# Minibinder mutations against a histidine-containing phosphotransfer protein

The target is the histidine-containing phosphotransfer protein of Rhodamnia argentea.

Target sequence: MDPRLRQMQRRWTDCRNSLFREGILDDMFMELQELQDERNPDFIVETVALFFTNSENLIRDLYSELAQQNVGFRRVDARIHQLKGSSSSIGAKRVTNACIAFRDFCRARNLTECLRCLQQLKEELLLVKSKLETLFELENQLVAAGGSIPRVQRSF

Starting binder sequence: MYDELLKKVLKDLKKKFGDSQYKKLKKFIVKLYEDGDPEEAFYNIKALFGGFLSKELIEEIKKALK

This is the structural model for those sequences.
């Protein structure tokens, strides 16, 4: 194997492993990767892109709702619930945990803590987005160089 | 109404995935539907798999979630 391709595969592997080690992703992301096949070669990239588009819309809607004079905490909770479900389904562990905490304060109608949680949730969402963009860029570079993406099962 | 939506979702996805991957995907989606609130399940289906579903089915899901 071309030594350059081997180094690119190591960079990809190190990047991927750090996401799990740091708790940014969990095993649900690996389950999604297993759904990708020759019929749907961009499945992960497209699924993650749709998740971020929908999540960014939810974040915008949450800021708008919390800025209302009379906050609809049921609507806020419904949007957090949606984001919790989708983030969990792609394995965005830190985002999921932030949603759980946010829902607790939403149910208590604690506006100050809801605003703090929303900012934290936005930060966690930006973090996993940035990390996945880096991972996908390494994949693109590897494929463009004629390499294959390593298959990593049950990574430690 | 939600049961019929689930059947339509699974039918569209079966066309897009190989048999092995479809079985894993079906198991994942059915578990989401059975373990929780159907509205929650369809929000997740739209958010994660909407790119594989027909535009008509996406609108059906949106109406059901409204």
């Amino acid at each position: 194997m071309d030594p350059r391709l081997r180094q690119m595969q190591r960079r990809w592997t190190d990047c991927r492993n750090s996401l799990f080690r740091e708790g940014i992703l969990d095993d649900m992301f690996m389950e999604l990767q297993e759904l990708q096949d020759e019929r749907n070669p961009d499945f992960i990239v497209e699924t993650v892109a749709l998740f971020f588009t929908n999540s960014e819309n939810l974040i915008r809607d949450l800021y708008s709702e919390l800025a209302q004079q009379n906050v609809g905490f049921r609507r806020v909770d419904a949007r957090i619930h949606q984001l919790k479900g989708s983030s969990s389904s792609i394995g965005a562990k830190r985002v999921t945990n932030a949603c759980i905490a946010f829902r607790d304060f939403c149910r208590a109608r604690n506006l100050t803590e809801c605003l703090r949680c929303l900012q934290q949730l936005k930060e966690e969402l930006l973090l996993v987005k940035s990390k996945l963009e880096t991972l996908f860029e390494l994949e693109n570079q590897l494929v463009a160089a004629g390499g294959s993406i390593p298959r990593v099962q049950r990574s430690f | 109404m939600y049961d019929e939506l689930l059947k339509k979702v699974l039918k569209d996805l079966k066309k897009k995935f190989g048999d092995s991957q479809y079985k894993k995907l079906k198991k994942f989606i059915v578990k989401l539907y059975e373990d929780g609130d159907p509205e929650e399940a369809f929000y997740n289906i739209k958010a994660l798999f909407g790119g594989f579903l027909s535009k008509e089915l996406i609108e059906e899901i949106k109406k059901a979630l409204k």

All structures and effects on binding described here are computed predictions, not measurements.

## Asn44→His

Asn44→His is predicted to destabilize the complex relative to the starting design, the first parent. In binder helix 3, Asn44 rests against target Gly85 and hydrogen-bonds to the backbone of target Ser86. With histidine, the binder cannot be placed reliably, perhaps because a ring is too bulky so close to the target's main chain.

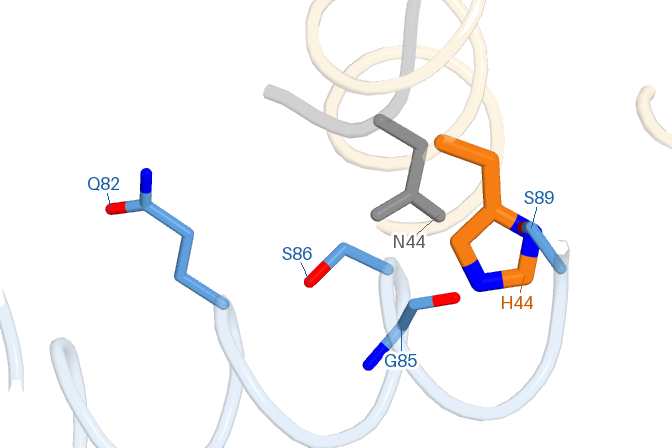
Asn44→His near target Gln82, Gly85, Ser86 and Ser89, with the old side chain gray, the new one orange and target residues blue. Here and below, any dashes link polar atoms that lie close in one sampled model; the text goes by what most predictions agree on, which may be fewer bonds.

## Asn44→Glu/Leu48→Tyr

The Asn44→Glu/Leu48→Tyr mutant underperforms in silico, and its binding mode is uncertain. Besides replacing Asn44, it removes a helix 3 leucine that lies against target Thr47 and Ile90. Both new side chains are larger and one is charged, so crowding or charge burial is plausible, but neither mutation can be singled out.

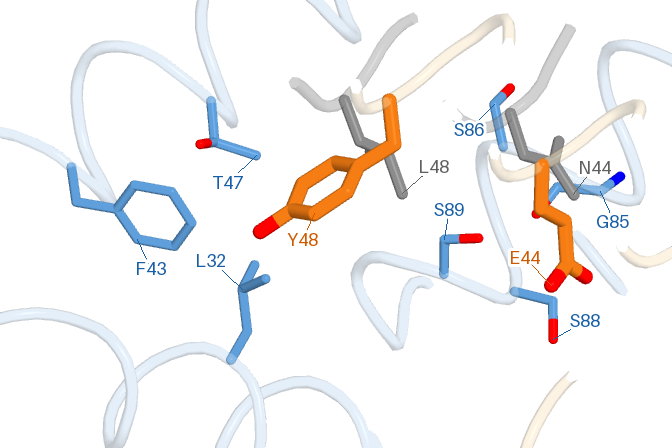
Asn44→Glu/Leu48→Tyr with target Phe43, Thr47, Gly85, Ser86 and Ser89.

## Leu25→Val

Leu25→Val leaves predicted affinity essentially unchanged, and the parent stays. The shorter helix 2 side chain only grazes target Leu35, which leucine contacts well. Binder Lys15 and Lys16 lose their backbone hydrogen bonds to the target, while binder Glu40 gains a salt bridge to target Lys84. These changes may offset one another.

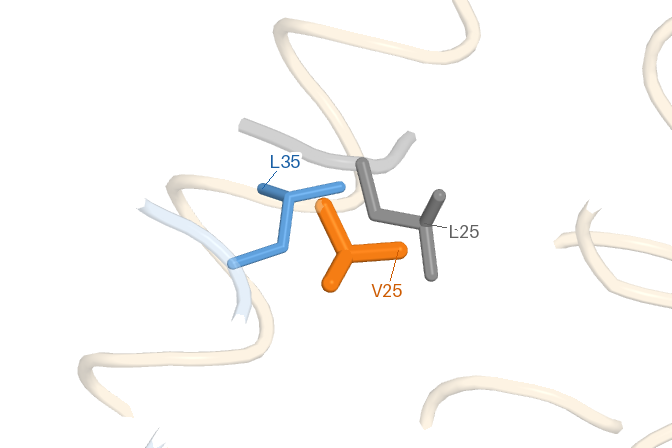
Leu25→Val beside target Leu35.

## Lys15→Trp/Gly51→Leu

Lys15→Trp/Gly51→Leu performs like the parent in silico and is not kept. In helix 1, Lys15 makes a backbone hydrogen bond to target Arg39, whereas tryptophan finds no lasting partner. Leu51, at the end of helix 3, merely brushes target Glu46 and Leu50. The added hydrophobic bulk appears to bury little target surface.

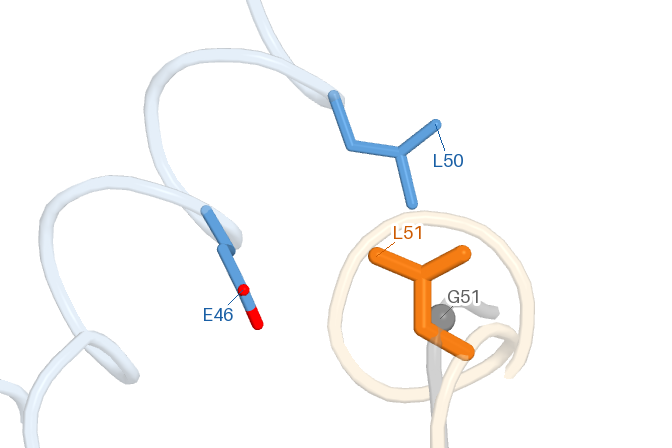
Gly51→Leu near target Glu46 and Leu50.

## Tyr43→Phe/Asn44→Ser

Tyr43→Phe/Asn44→Ser is expected to enhance affinity and becomes the parent. Phe43 keeps tyrosine's contact with target Gln82 and adds target Leu58, a suitable partner for a nonpolar ring. Ser44 sits lightly over target Gly85, Ser86 and Ser89, without asparagine's hydrogen bond, and binder Leu48 gains contact with target Ser86. A smaller residue at 44 may help helix 3 settle, although the two mutations share the credit.

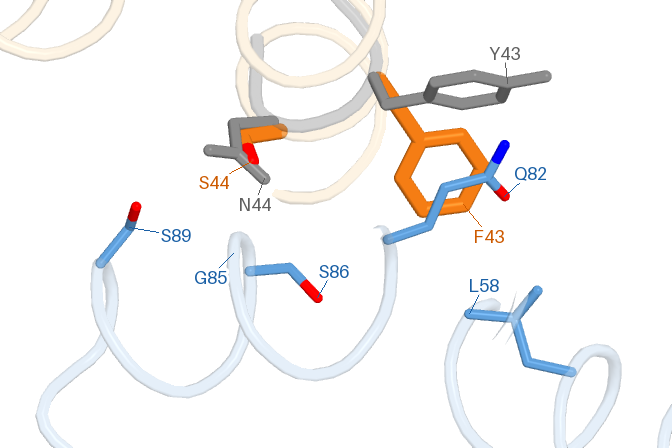
Tyr43→Phe/Asn44→Ser with target Leu58, Gln82, Gly85, Ser86 and Ser89.

## Gln21→Glu/Leu48→Met

With Gln21→Glu/Leu48→Met, the binder is predicted to bind more weakly. In helix 2, Gln21 lies against target Leu35 and Asp37. Glutamate forms a salt bridge with target Arg39 but brings its negative charge close to that aspartate. Met48 retains target Thr47 and Ser89 while losing Ser86 and Ile90, and the binder shifts position. Repulsion, poorer packing or both could be responsible.

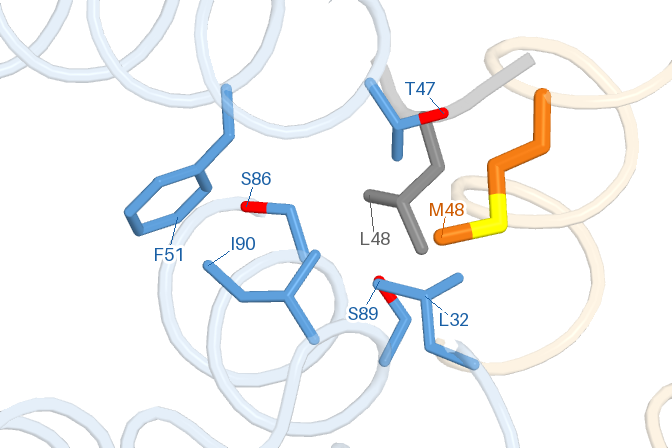
Leu48→Met among target Thr47, Ser86, Ser89 and Ile90.

## Lys46→Gln/Phe49→Ile

Lys46→Gln/Phe49→Ile, both in helix 3, is expected to reduce affinity. Lys46 only skims target Leu50 and Asn54, but Phe49 nestles against target Leu32 and Phe43. Neither replacement keeps a consistent contact. The loss of the aromatic ring from this hydrophobic patch is the likelier cause, though the pair does not prove it.

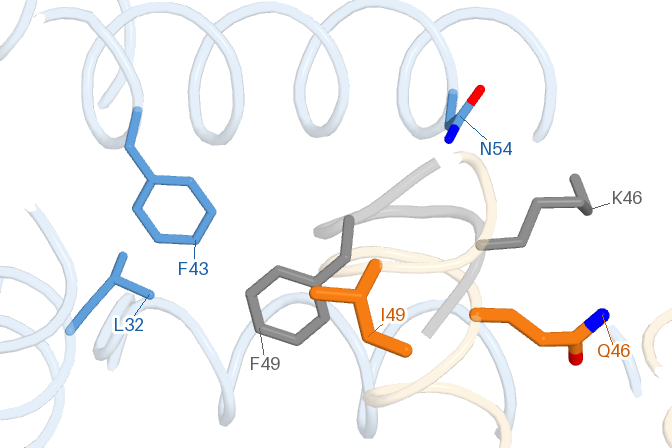
Lys46→Gln/Phe49→Ile near target Leu32, Phe43 and Asn54.

## Gly36→Gln

Gly36→Gln is predicted to stabilize the complex substantially and is carried forward. Glycine, in the loop between helices 2 and 3, offers the target nothing. Glutamine reaches across to lie on target Gly85 and hydrogen-bonds to that residue's backbone and to target Ser89. Nearby, binder Asp37 gains contact with target His81, and binder Glu40 forms a salt bridge with target Lys84. A long, neutral amide seems well matched to this surface, where small residues leave the main chain accessible.

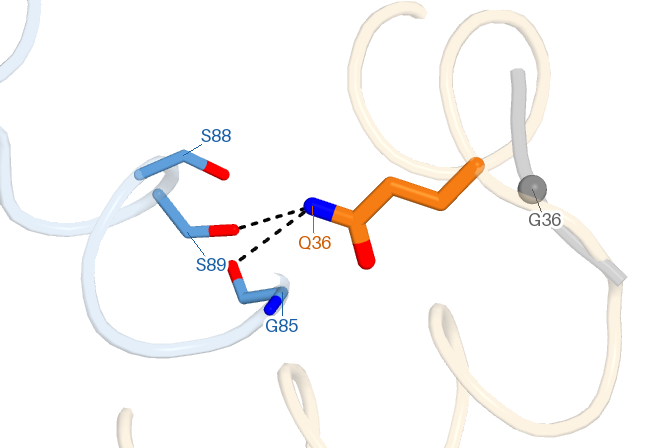
Gly36→Gln with target Gly85, Ser88 and Ser89.

## Glu40→Val

Glu40→Val makes no clear difference in silico, so glutamate is retained. Early in helix 3, Glu40 hydrogen-bonds to target His81, touches Gly85 and pairs with Lys84. Valine keeps only nonpolar contact with His81, while binder Phe43 gains contact with target Ser86. The polar interactions may contribute little net energy, as is common where water competes for them.

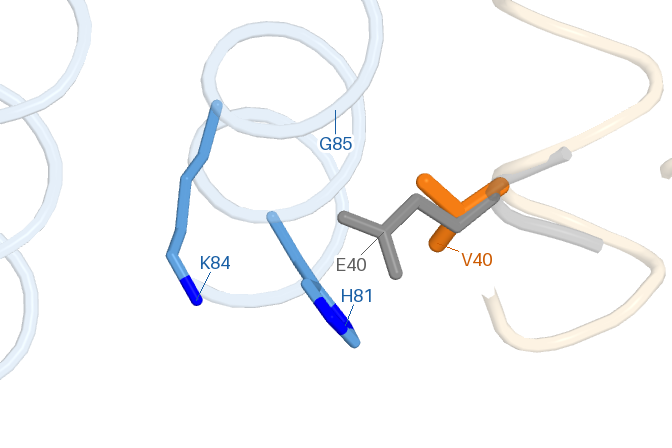
Glu40→Val beside target His81, Lys84 and Gly85.

## Leu32→Ile

The Leu32→Ile mutant outperforms the parent in silico and replaces it. Both isomers sit in helix 2 against target Ser89, and the only new interaction is a distant one, from the backbone of binder Lys15 to target Arg39. The branched shape may subtly alter how the helix sits, but the contacts do not explain the gain.

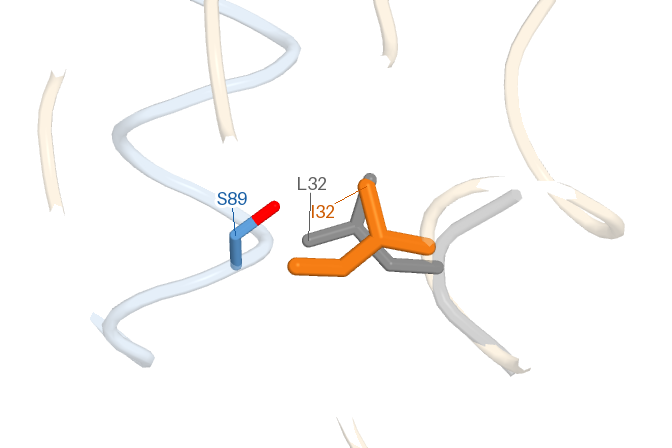
Leu32→Ile beside target Ser89.

## Phe17→Arg

Phe17→Arg is predicted to weaken binding. From the loop after helix 1, phenylalanine lies against target Asn40 and Phe43 and makes a backbone hydrogen bond to target Arg39. Arginine offers only a hydrogen bond to Asn40, and binder Lys15 and Lys16 lose their backbone bonds to the target. The ring probably anchors this loop in a way that a flexible, charged chain cannot.

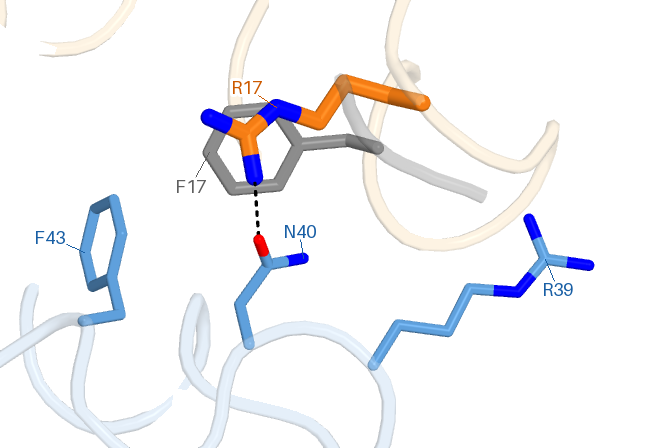
Phe17→Arg with target Arg39, Asn40 and Phe43.

## Lys46→Leu

Lys46→Leu is neutral for predicted affinity and is not adopted. Lysine makes glancing contact with target Leu50 and Asn54, and leucine with Leu50 alone. This suggests that position 46 is peripheral, and strengthens the suspicion that Phe49→Ile caused the earlier loss.

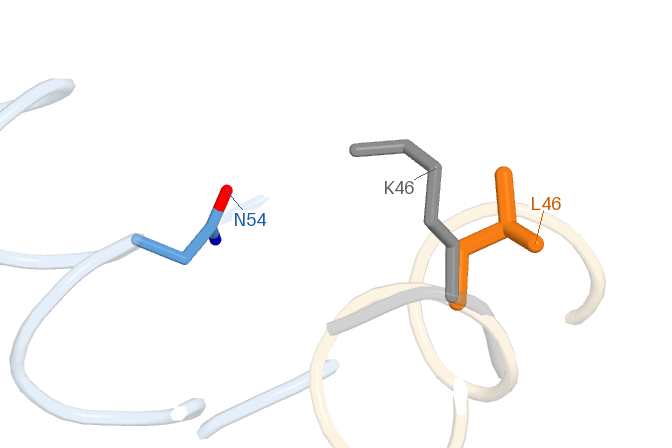
Lys46→Leu near target Asn54.

## Glu40→Phe/Ala47→Gly

Glu40→Phe/Ala47→Gly is predicted to destabilize the complex severely. Phe40 contacts target His81 without glutamate's hydrogen bond or salt bridge. Gly47 keeps only a backbone hydrogen bond to target Asn54, losing alanine's packing there and its backbone bond to target Phe51. Since valine at 40 gives up the same polar interactions harmlessly, likelier causes are the ring's bulk, the missing methyl group or glycine's tendency to loosen a helix.

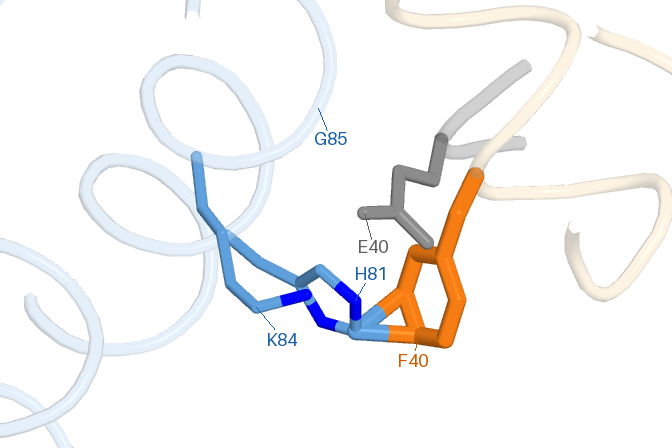
Glu40→Phe with target His81, Lys84 and Gly85.

## Gly18→Pro/Leu57→Ile

Gly18→Pro/Leu57→Ile is predicted to bind more tightly, making it the new parent. Proline rests against target Arg39, which glycine hardly reaches, and may stiffen the loop. Binder residues 15 to 17 lose their backbone hydrogen bonds to the target, but binder Ser20 now bonds to target Arg39, and binder Phe28 and Phe49 add contacts with target Leu35 and Thr47, respectively. Position 57 in helix 4 stays off the interface, so proline is the more plausible contributor, though it is not tested alone.

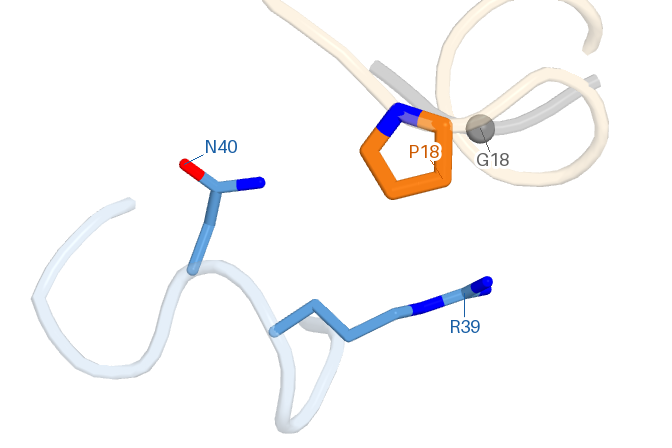
Gly18→Pro near target Arg39 and Asn40.

## Asp37→Glu

Predicted stability holds level with Asp37→Glu, and the parent is unchanged. The loop aspartate hydrogen-bonds to target His81, whereas the longer glutamate makes only slight contact. That bond appears dispensable, perhaps because binder Glu40 also engages the histidine.

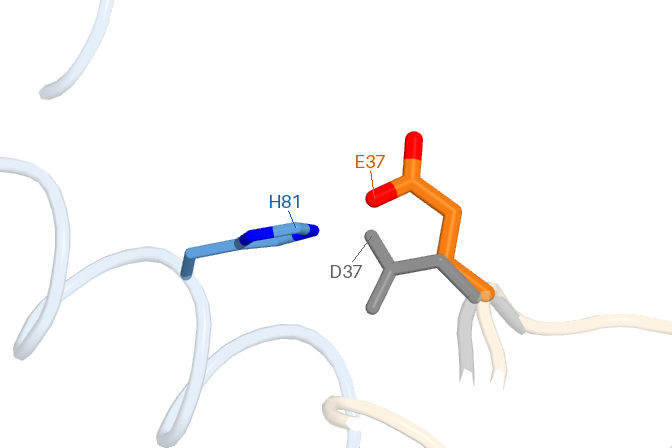
Asp37→Glu beside target His81.

## Leu25→Asn

Leu25→Asn is expected to reduce affinity sharply. In this parent, leucine only lightly touches target Leu35 and Phe43, and asparagine still grazes Leu35. However, binder Phe17 loses its contacts with target Asn40 and Phe43, and binder Ser20 its bond to target Arg39. Given that valine is tolerated in an earlier parent, position 25 probably needs a nonpolar side chain to support the surrounding interface.

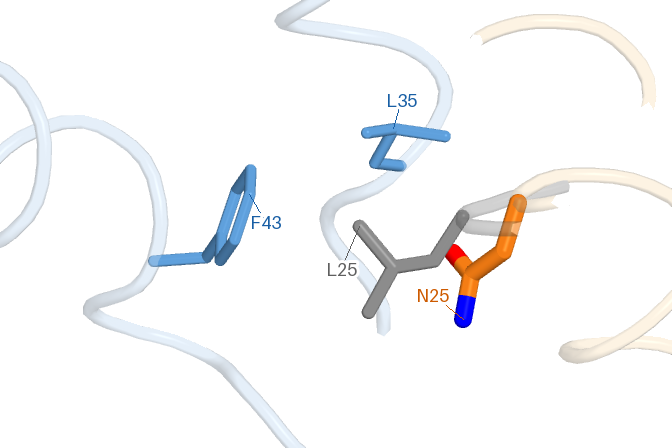
Leu25→Asn with target Leu35 and Phe43.

## Ser20→Lys

Ser20→Lys neither raises nor lowers predicted affinity appreciably, so serine stays. At the start of helix 2, serine hydrogen-bonds to target Arg39, while lysine has no stable partner. Binder Lys24 gains a hydrogen bond to the backbone of target Glu34, which may compensate.

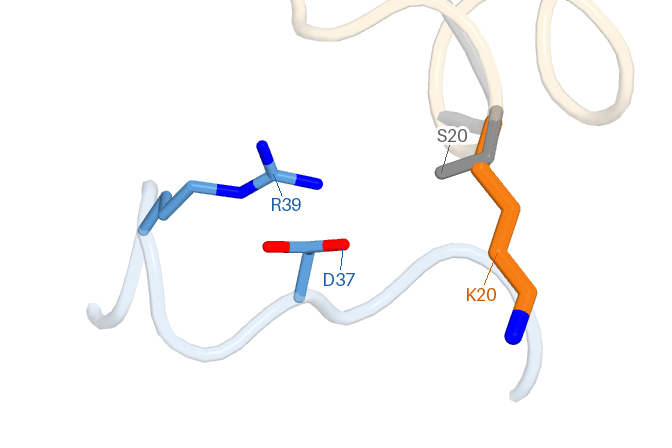
Ser20→Lys near target Asp37 and Arg39.

## Ser20→Lys/Lys27→Pro

Ser20→Lys/Lys27→Pro matches the parent in silico and is not carried forward. Lys20 again lacks serine's hydrogen bond and just brushes target Asp37 and Arg39. Position 27 does not engage the target with either residue. Proline usually disrupts a helix, so this tolerance is weak evidence that helix 2 would fold unharmed.

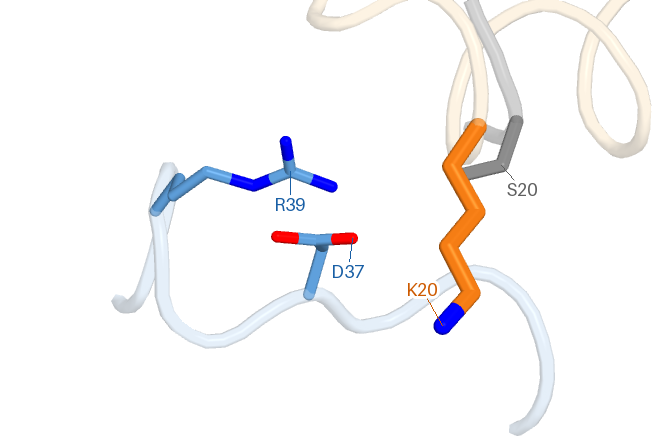
Ser20→Lys, from the double mutant, near target Asp37 and Arg39.

## Ile32→Trp/Glu40→Arg

The Ile32→Trp/Glu40→Arg mutant underperforms badly in silico, with no dependable binding mode. Tryptophan may be too large for isoleucine's place against target Ser89, and arginine puts a positive charge where glutamate pairs with target Lys84. Either could upset the interface, and their effects cannot be separated.

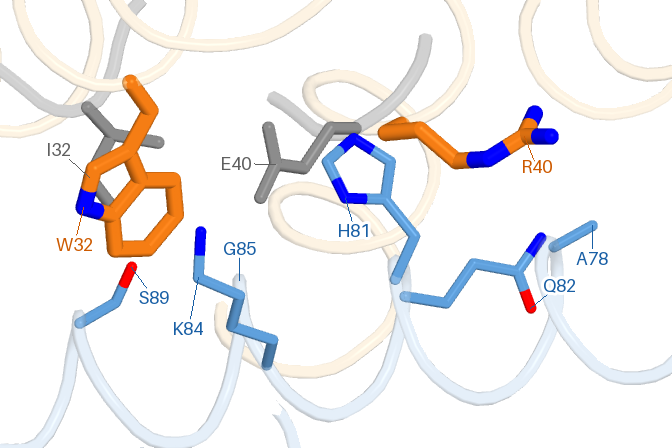
Ile32→Trp/Glu40→Arg with target His81, Lys84, Gly85 and Ser89.

## Final design and target preferences

The best design combines Gly18→Pro/Leu32→Ile/Gly36→Gln/Tyr43→Phe/Asn44→Ser/Leu57→Ile. It has a confidently modelled interface and is predicted to bind far more tightly than the starting design.

Final binder sequence: MYDELLKKVLKDLKKKFPDSQYKKLKKFIVKIYEDQDPEEAFFSIKALFGGFLSKEIIEEIKKALK

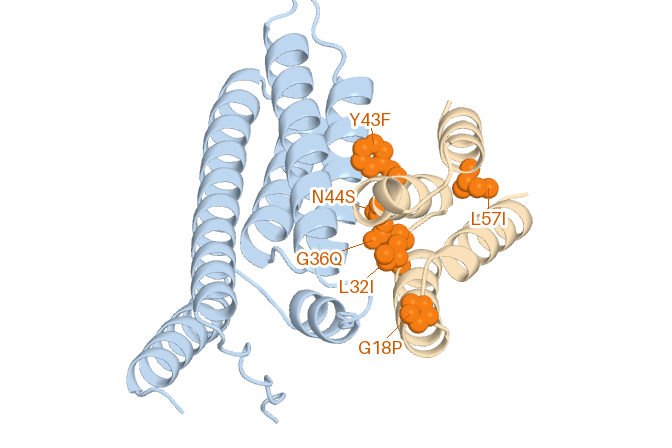
The whole final complex, with the target pale blue, the binder pale orange and side chains that differ from the start as orange spheres.

The predictions favor nonpolar cover for the target patch formed by Met28, Leu32, Leu35, Phe43 and Thr47. Binder phenylalanines at 17, 28, 49 and 52 supply it, apparently supported by an aliphatic residue at 25. Binder Leu48 extends the packing to target Ile90, and binder Ala47 and Phe43 meet target Asn54 and Leu58, respectively.

Along target Gly85 to Ser89, the predictions favor a close fit with neutral hydrogen-bonding groups. Glutamine at binder position 36 gives the largest gain from a single mutation. It is accompanied by isoleucine at 32 and a small serine at 44, which in the final model bonds to the target backbone. Proline at 18 appears to suit target Arg39. Binder positions 20, 37 and 46 are more forgiving, and 40 accepts glutamate or valine.

The clearest things to avoid, according to the predictions, are histidine at binder position 44, arginine at 17 and asparagine at 25. Evidence from paired mutations also cautions against bulky residues at 32, 40 and 48, glycine at 47, losing the ring at 49, and placing like charges next to target Asp37 or Lys84.